# Fitting a nanobody to a Caulobacter OmpA-like domain

How can one binder cover a greasy patch of strand while also satisfying the charged and polar loops beside it? That is the problem posed by this site on an OmpA-like domain-containing protein from an unclassified Caulobacter. The binder is a 112-residue nanobody (VHH). Every structure and every effect on binding described here is a computed prediction, with no measurement behind it.

Target sequence: MMKRRDVLALAAGLSGLAVTRAAASSRPIPFTIVYFKPGGYEIDQRSVEDIPKLAARMLDPAEGSFGGRVSVKGHADGVELEAGLKRLALNRAQVVVETLVAAGVPRRRFFIEAAAEPMYPNDKADQRNCMAMVAW

Starting nanobody: EVQLVESGGGLVQAGGSLRLSCVASGITVSSSILAWYRQPPGNERDWVATIFPKSTMYADSVKGRFTVSRDNAKNTLYLQMNSLEPEDTATYYCWDFENDIWGQGTLVTVSS

Predicted starting complex, target first:
């Protein structure tokens, strides 16, 4: 069983090789989506692994957006809005920010919003709207 | 079963225009997050633009020159490219954000 230190040492142990990896970059999309379980602000398991990767990108000085503003816009689906969960979109954005801050991203980078309407409006029960969009 | 097929690439002179198409199946374009990427020769893929159900985003290098749009009846995503420069030479791909599916790409060559 590989220890967490061994995993980090492997990444750091590739520093000589990572010199070439750090010089090679791509321009990924400047956003991602964090999904939530319906009705609340618990991050869905499919997004749990994405948060550390996202934080690592925000902290990487080689990223063109390093140190820049990060927008976090929370959403709710039509069913949630009809059920009167009016603060849910804001709470989702806040949870994402607190999770990224806990991972070391400076709080001052974040701009929080709550969407007034679902991103996917055609089906009010479309649970893809149970999410927060993180853009930089 | 999700499939994306790009077309419309070709050779064009600098300053010219070209419209790329991405025909989708297995998804509904009007309710999807779709992106255009490009890969210049010998380089990694670069993000160009993203269309959301109600909004768009563009890379700084293409703002004001490129416009992403869609035709819901044809289930097709478009990239209108104007004021083309030699630096825009690349293979252009469409990409489905949610399913992580790429098209095969279409080559755009911009000559000076």
């Amino acid at each position: 069983m590989m220890k967490r230190r061994d995993v980090l040492a492997l990444a750091a142990g590739l520093s000589g090789l990572a010199v070439t990896r750090a010089a090679a970059s791509s321009r990924p999309i400047p956003f991602t989506i964090v999904y939530f379980k319906p009705g609340g602000y618990e991050i869905d398991q499919r997004s749990v692994e994405d948060i550390p990767k996202l934080a690592a990108r925000m902290l990487d000085p080689a990223e063109g957006s390093f140190g820049g503003r990060v927008s976090v816009k929370g959403h709710a689906d039509g069913v949630e809005l009809e059920a009167g969960l009016k603060r849910l979109a804001l709470n989702r954005a806040q949870v994402v920010v607190e999770t990224l801050v806990a991972a070391g991203v400076p709080r001052r980078r974040f701009f929080i919003e709550a969407a007034a309407e679902p991103m996917y409006p055609n089906d009010k029960a479309d649970q893809r709207n149970c999410m927060a969009m993180v853009a930089w | 079963e999700v499939q994306l097929v790009e077309s419309g690439g070709g050779l064009v002179q600098a300053g010219g225009s070209l419209r790329l198409s991405c025909v989708a199946s297995g998804i509904t374009v009007s309710s999807s997050i779709l992106a255009w990427y490009r890969q210049p020769p010998g380089n990694e893929r670069d993000w160009v633009a993203t269309i959301f159900p109600k909004s768009t985003m563009y890379a700084d290098s293409v703002k004001g020159r490129f416009t992403v749009s869609r035709d819901n009846a044809k289930n097709t995503l478009y990239l209108q490219m104007n004021s083309l420069e030699p630096e825009d030479t690349a293979t252009y791909y469409c990409w489905d954000f949610e399913n992580d599916i790429w098209g095969q790409g279409t080559l755009v060559t911009v000559s000076s």

Residues are numbered sequentially along each chain, not by an antibody scheme. A script chooses the swaps, and each design is compared with the parent sequence, meaning the best one so far.

## 1. F97W

Does F97W do anything to predicted binding at all?

Yes, it is predicted to weaken it, and the swap is dropped. Phe97, in the binder's CDR3, rests on target strand residues Phe31 and Ile33. Tryptophan keeps those partners and reaches target Tyr35, but the binder's own Ile33 loses touch with target Tyr120. The larger ring may gain its reach at the expense of the fit nearby.

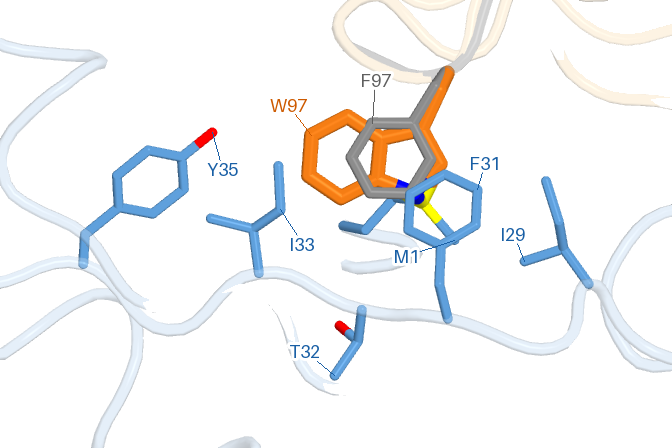
F97W near target Phe31, Ile33 and Tyr35, with the old binder laid onto the new pose, the old side chain gray, the new one orange and target residues blue. In every panel, a dashed line is a polar contact in that particular model; the description keeps to bonds found in a majority of the models.

## 2. K54R

Does K54R cost anything in modelled binding?

No, modelled binding holds about level, and the parent sequence stays. Lys54 in CDR2 forms a salt bridge with target Glu117 and leans on target Pro121. Arginine does the same and adds a hydrogen bond to the backbone of target Pro118. Either positive side chain seems to suit this acidic spot.

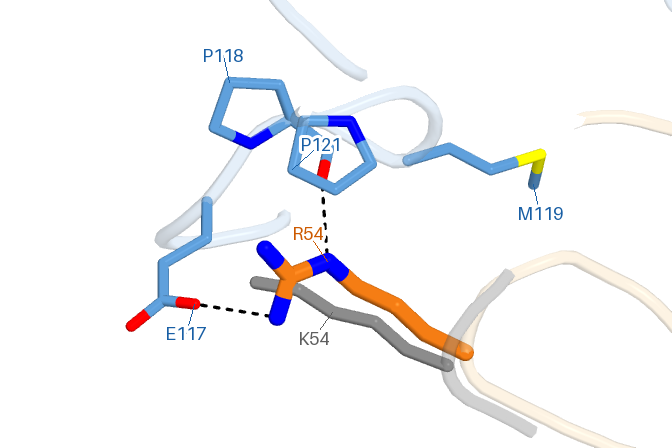
K54R beside target Glu117, Pro118 and Pro121.

## 3. S30Y+K54Y

Is S30Y+K54Y likely to strengthen binding?

No, it is predicted to weaken it greatly, and neither swap is kept. Ser30 in CDR1 only grazes target Asn122, while binder Lys54 pairs with target Glu117. With the tyrosines, the nanobody cannot be placed reliably on the target. Losing the positive charge is a plausible cause, but added bulk at position 30 could also matter.

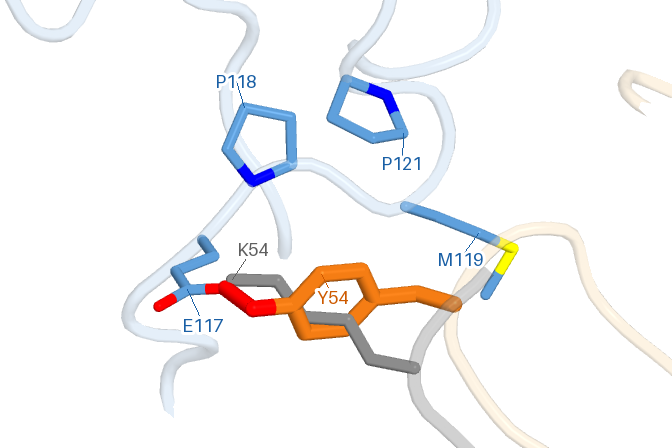
K54Y with target Glu117, Pro118, Met119 and Pro121.

## 4. P53A

What consequence does P53A have for computed binding?

Computed binding becomes far weaker, so proline stays. Pro53 in CDR2 lies against target Met119 and Tyr120, and the alanine variant has no dependable bound arrangement. Proline offers a nonpolar ring and restricts the backbone, so the swap may both remove contact surface and loosen the loop.

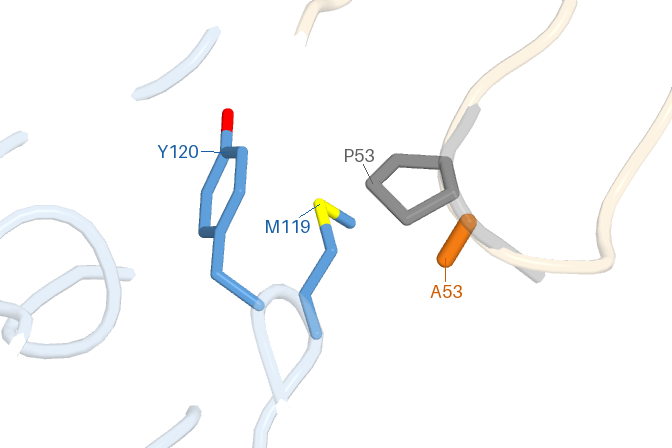
P53A laid onto the earlier design's pose, beside target Met119 and Tyr120.

## 5. F52Y

With the parent sequence as the bar, is F52Y expected to clear it?

No, it falls far short in the prediction and is discarded. Phe52 in CDR2 nestles among target Phe31, Met119 and Met133. With tyrosine, the binder's position becomes uncertain. The only addition is a hydroxyl, which probably finds too little room or no hydrogen-bond partner in these greasy surroundings.

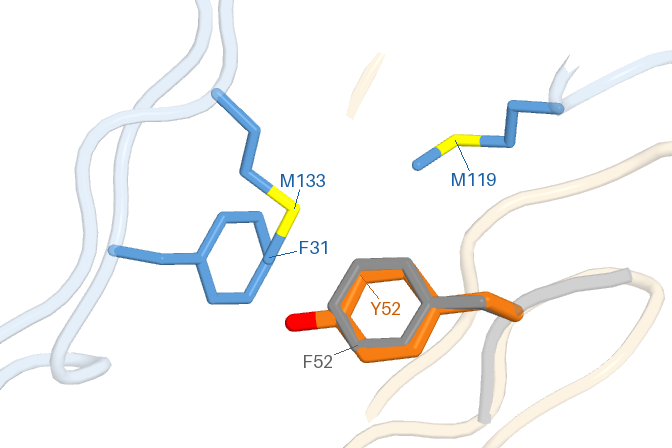
F52Y laid onto the earlier design's pose, among target Phe31, Met119 and Met133.

## 6. K54R+F97Y

Is the K54R+F97Y variant predicted to be the better binder?

Yes, it is predicted better and becomes the parent sequence. Binder Tyr97 keeps phenylalanine's contacts with target Phe31 and Ile33 and adds a hydrogen bond to the latter's backbone. Binder Arg54 retains the salt bridge to target Glu117 and again bonds to the backbone of target Pro118. Since K54R alone is neutral, the gain probably comes from tyrosine, either by itself or together with arginine.

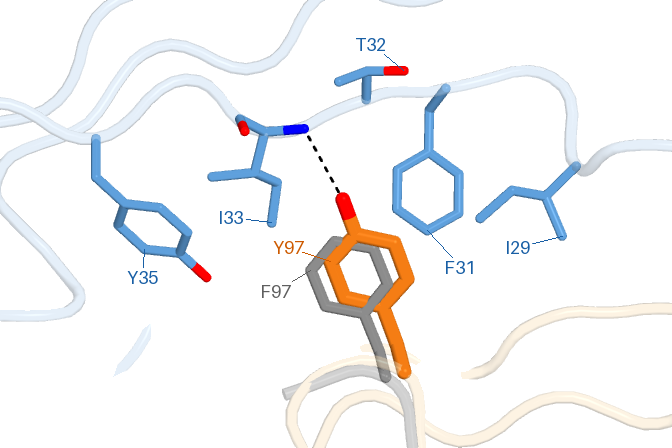
F97Y against target Phe31, Thr32, Ile33 and Tyr35.

## 7. S30K

Does S30K make any difference to modelled binding?

Yes, it weakens modelled binding, so serine remains. At this CDR1 position, serine and lysine alike merely brush target Asn122. The binder shifts on the target, but the local contacts do not explain the loss.

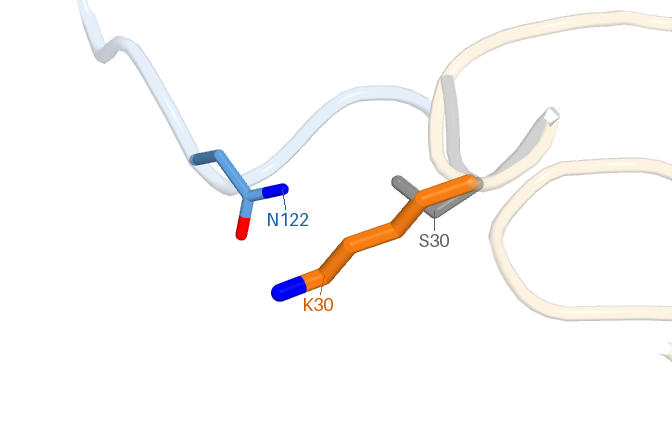
S30K near target Asn122, with the old binder laid onto the new pose.

## 8. E98F

Does E98F carry a cost in predicted binding?

Yes, predicted binding drops, and the swap is set aside. Glu98 in CDR3 forms a hydrogen bond with target Tyr120 and a salt bridge with target Arg128. Phenylalanine can make neither and simply lies against the arginine as the pose shifts. This part of the site appears to prefer a polar partner.

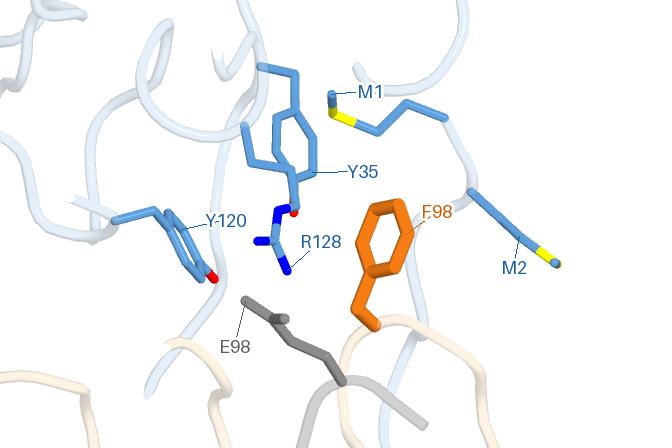
E98F with target Tyr35, Tyr120 and Arg128.

## 9. S30D+S31G

Is S30D+S31G likely to tighten binding?

No, binding is expected to weaken, and both CDR1 serines stay. Binder Asp30 turns a glancing contact with target Asn122 into a hydrogen bond. However, binder Ser31 has a backbone hydrogen bond to target Arg128, whereas Gly31 only skims target Tyr120, Asn122 and Arg128. Glycine's flexibility may undo that anchor, though the effects of the two swaps cannot be separated.

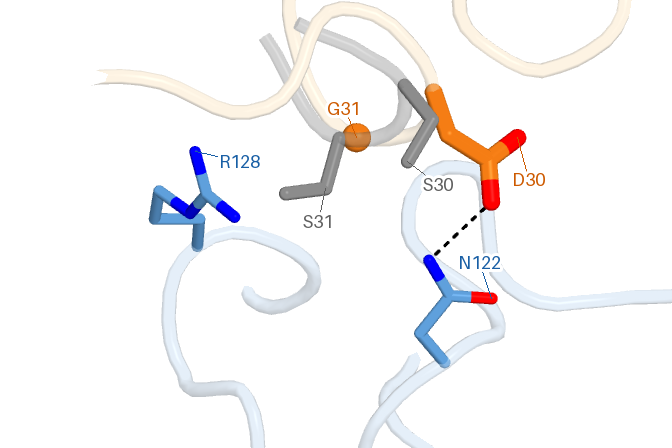
S30D+S31G beside target Asn122 and Arg128.

## 10. M57F

What does M57F do to computed binding?

Computed binding becomes much weaker, and methionine is retained. Met57 in CDR2 lies across target Pro30 and Phe31, while the phenylalanine variant yields no trustworthy complex. A flexible chain may mould to this surface in a way that a rigid ring cannot, although both are hydrophobic.

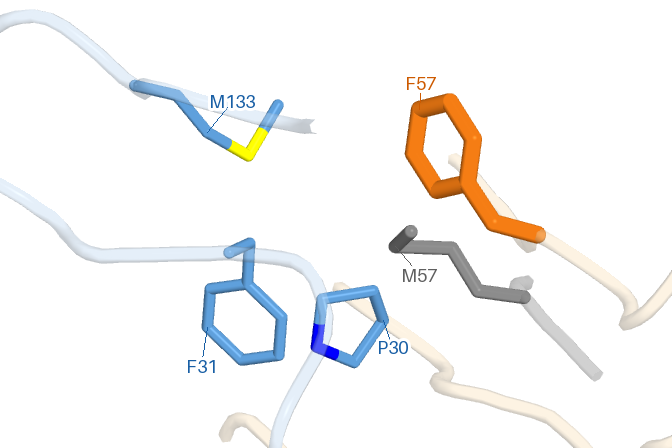
M57F near target Pro30, Phe31 and Met133.

## 11. Y97M

Is Y97M predicted to bind at least as well as the parent sequence?

No, it is predicted to fall far below it, so tyrosine stays. Binder Tyr97 covers target Phe31 and Ile33 and bonds to the strand's backbone. With methionine, no convincing binding arrangement emerges. It has neither the flat ring nor the hydroxyl, which suggests that greasiness alone is insufficient here.

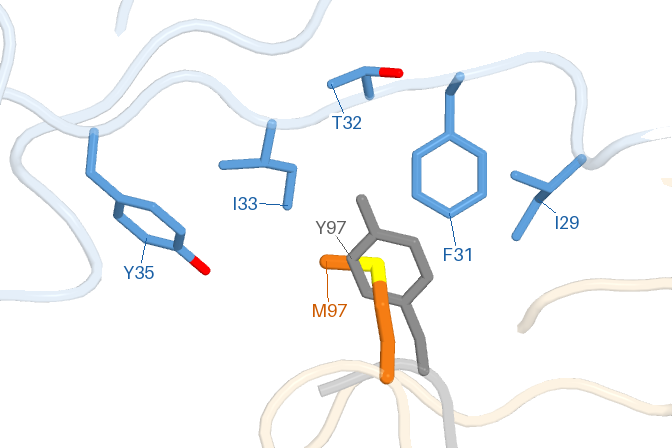
Y97M beside target Phe31, Thr32 and Ile33.

## 12. S31D

Does the S31D variant come out as the better predicted binder?

Yes, it is predicted better and is carried forward. Asp31 in CDR1 keeps serine's backbone hydrogen bond to target Arg128, adds a salt bridge to it, and settles against target Tyr120 and Asn122. The pose shifts: binder Pro53 reaches target Pro121, and binder Glu98 gives up its own salt bridge to Arg128. The new contacts apparently outweigh both that loss and the nearby like charge of target Asp126.

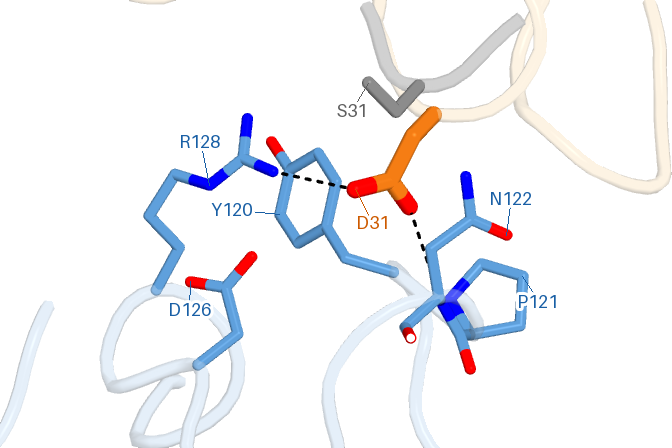
S31D among target Tyr120, Asn122, Asp126 and Arg128.

## 13. R54K+Y97H

Does R54K+Y97H change predicted binding at all?

Yes, it weakens predicted binding sharply, and the pair is dropped. Binder Lys54 touches target Pro121 but lacks arginine's links to target Glu117 and Pro118. Binder His97 still meets target Phe31 and Ile33, without tyrosine's hydrogen bond to the backbone. Contacts also rearrange elsewhere, with binder Asp31 leaving target Tyr120. Lysine's earlier parity with arginine casts suspicion on histidine, but neither swap is tested alone in this parent sequence.

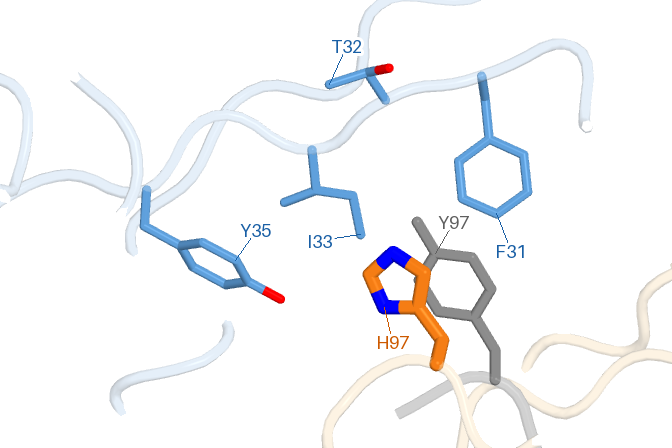
Y97H with target Phe31, Thr32, Ile33 and Tyr35.

## 14. D100K

Does D100K sacrifice any modelled binding?

No, modelled binding improves, and this design becomes the parent sequence. Neither aspartate nor lysine at this CDR3 position keeps a steady contact with the target, so the contacts offer no explanation. An indirect effect of the charge reversal on loop shape or electrostatics is only a possibility.

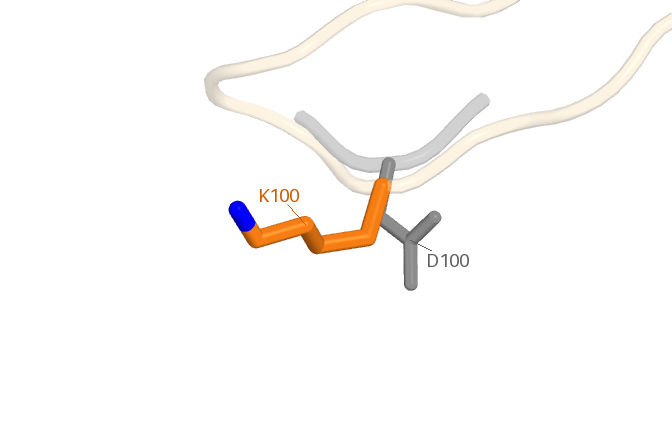
D100K, with no target residue close enough to be drawn.

## 15. S32I

Is S32I likely to make binding stronger?

No, it is predicted to weaken it and is not kept. Ser32 in CDR1 scarcely reaches target Tyr120, and isoleucine adds only a faint touch on target Arg128. Around it, binder Asp31 loses target Tyr120, binder Ile33 loses target Phe31, and binder Pro53 trades target Pro121 for Tyr120. The branched side chain seems to disturb its neighbours while contributing little itself.

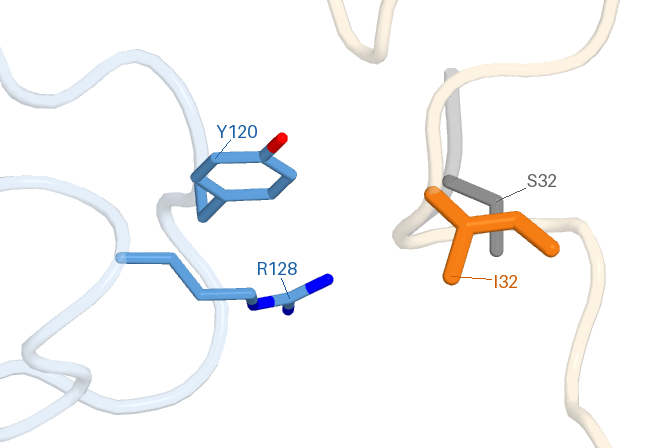
S32I near target Tyr120 and Arg128.

## 16. I33M

What follows from I33M for computed binding?

Computed binding becomes far weaker, so isoleucine remains. The binder's Ile33, in CDR1, spans target Phe31 and Tyr120, whereas methionine meets Phe31 and the target's own Ile33. The pose shifts and some nonpolar contacts appear, but binder framework residues Asp46 and Trp47 lose their hydrogen bonds to the backbone of target Arg27. The longer side chain may push the interface out of register.

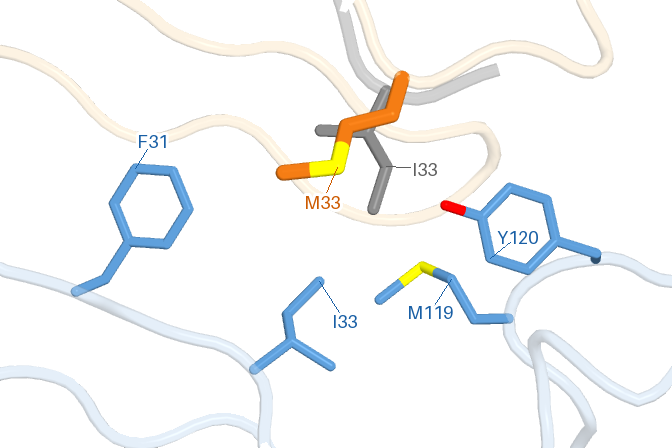
I33M among target Phe31, Ile33, Met119 and Tyr120.

## 17. D31M+W95F

Is D31M+W95F expected to meet the standard of the parent sequence?

No, its predicted binding falls short, and neither swap is adopted. Met31 in CDR1 keeps the backbone hydrogen bond to target Arg128 but loses aspartate's salt bridge, which binder Glu98 takes over. Trp95 in CDR3 rests on target Ile29, while the smaller phenylalanine makes no lasting contact. Binder Tyr97 also loses a hydrogen bond to target Thr32. Either swap, or both, could be responsible.

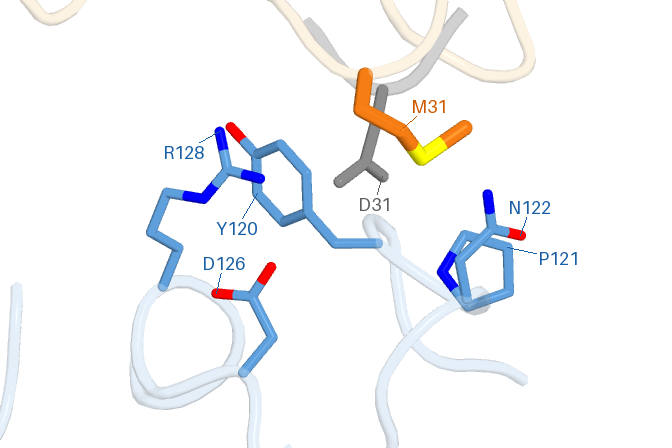
D31M beside target Tyr120, Pro121, Asn122, Asp126 and Arg128.

## Which design comes out best?

Design 14, which carries S31D+K54R+F97Y+D100K, is predicted to bind far better than the starting nanobody, and its interface is modelled with confidence.

Final sequence: EVQLVESGGGLVQAGGSLRLSCVASGITVSDSILAWYRQPPGNERDWVATIFPRSTMYADSVKGRFTVSRDNAKNTLYLQMNSLEPEDTATYYCWDYENKIWGQGTLVTVSS

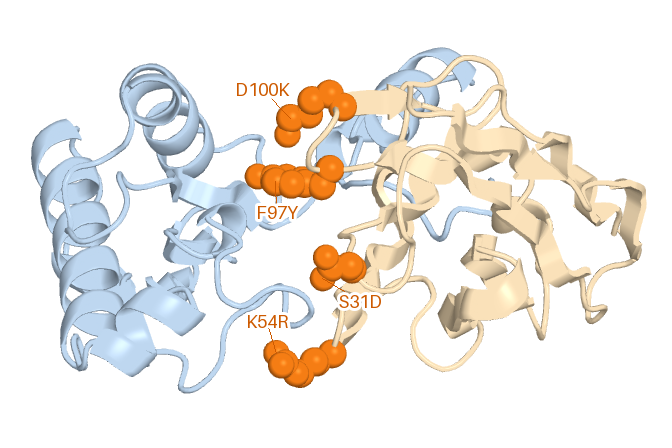
The whole final complex, with the target pale blue, the binder pale orange and the side chains changed by S31D+K54R+F97Y+D100K as orange spheres.

## What does this target want from a binder?

At the centre, the predictions favor closely fitted nonpolar side chains. Binder Ile33, Phe52 and Pro53 cover the surface around target Phe31, Met119 and Tyr120, and flexible methionine is preferred to phenylalanine at binder position 57. At position 97, tyrosine fares best among the residues tried, apparently because it combines a ring with hydrogen bonding to the target strand.

Around that centre, they favor matched polar groups: binder Asp31 facing target Arg128, binder Glu98 bonding to target Tyr35 and Tyr120, and a positive residue at binder position 54 facing target Glu117. Binder Asp46 and Trp47 hold the backbone of target Arg27, although no swap tests them. Lysine is favored over aspartate at binder position 100 for reasons the contacts do not reveal.

The predictions argue against a hydroxyl on binder Phe52, alanine in place of Pro53, methionine at 33 or 97, and extra bulk at 30 or 32. An added contact is no reason by itself to keep a swap, since several designs gain one while losing contacts that the interface already has.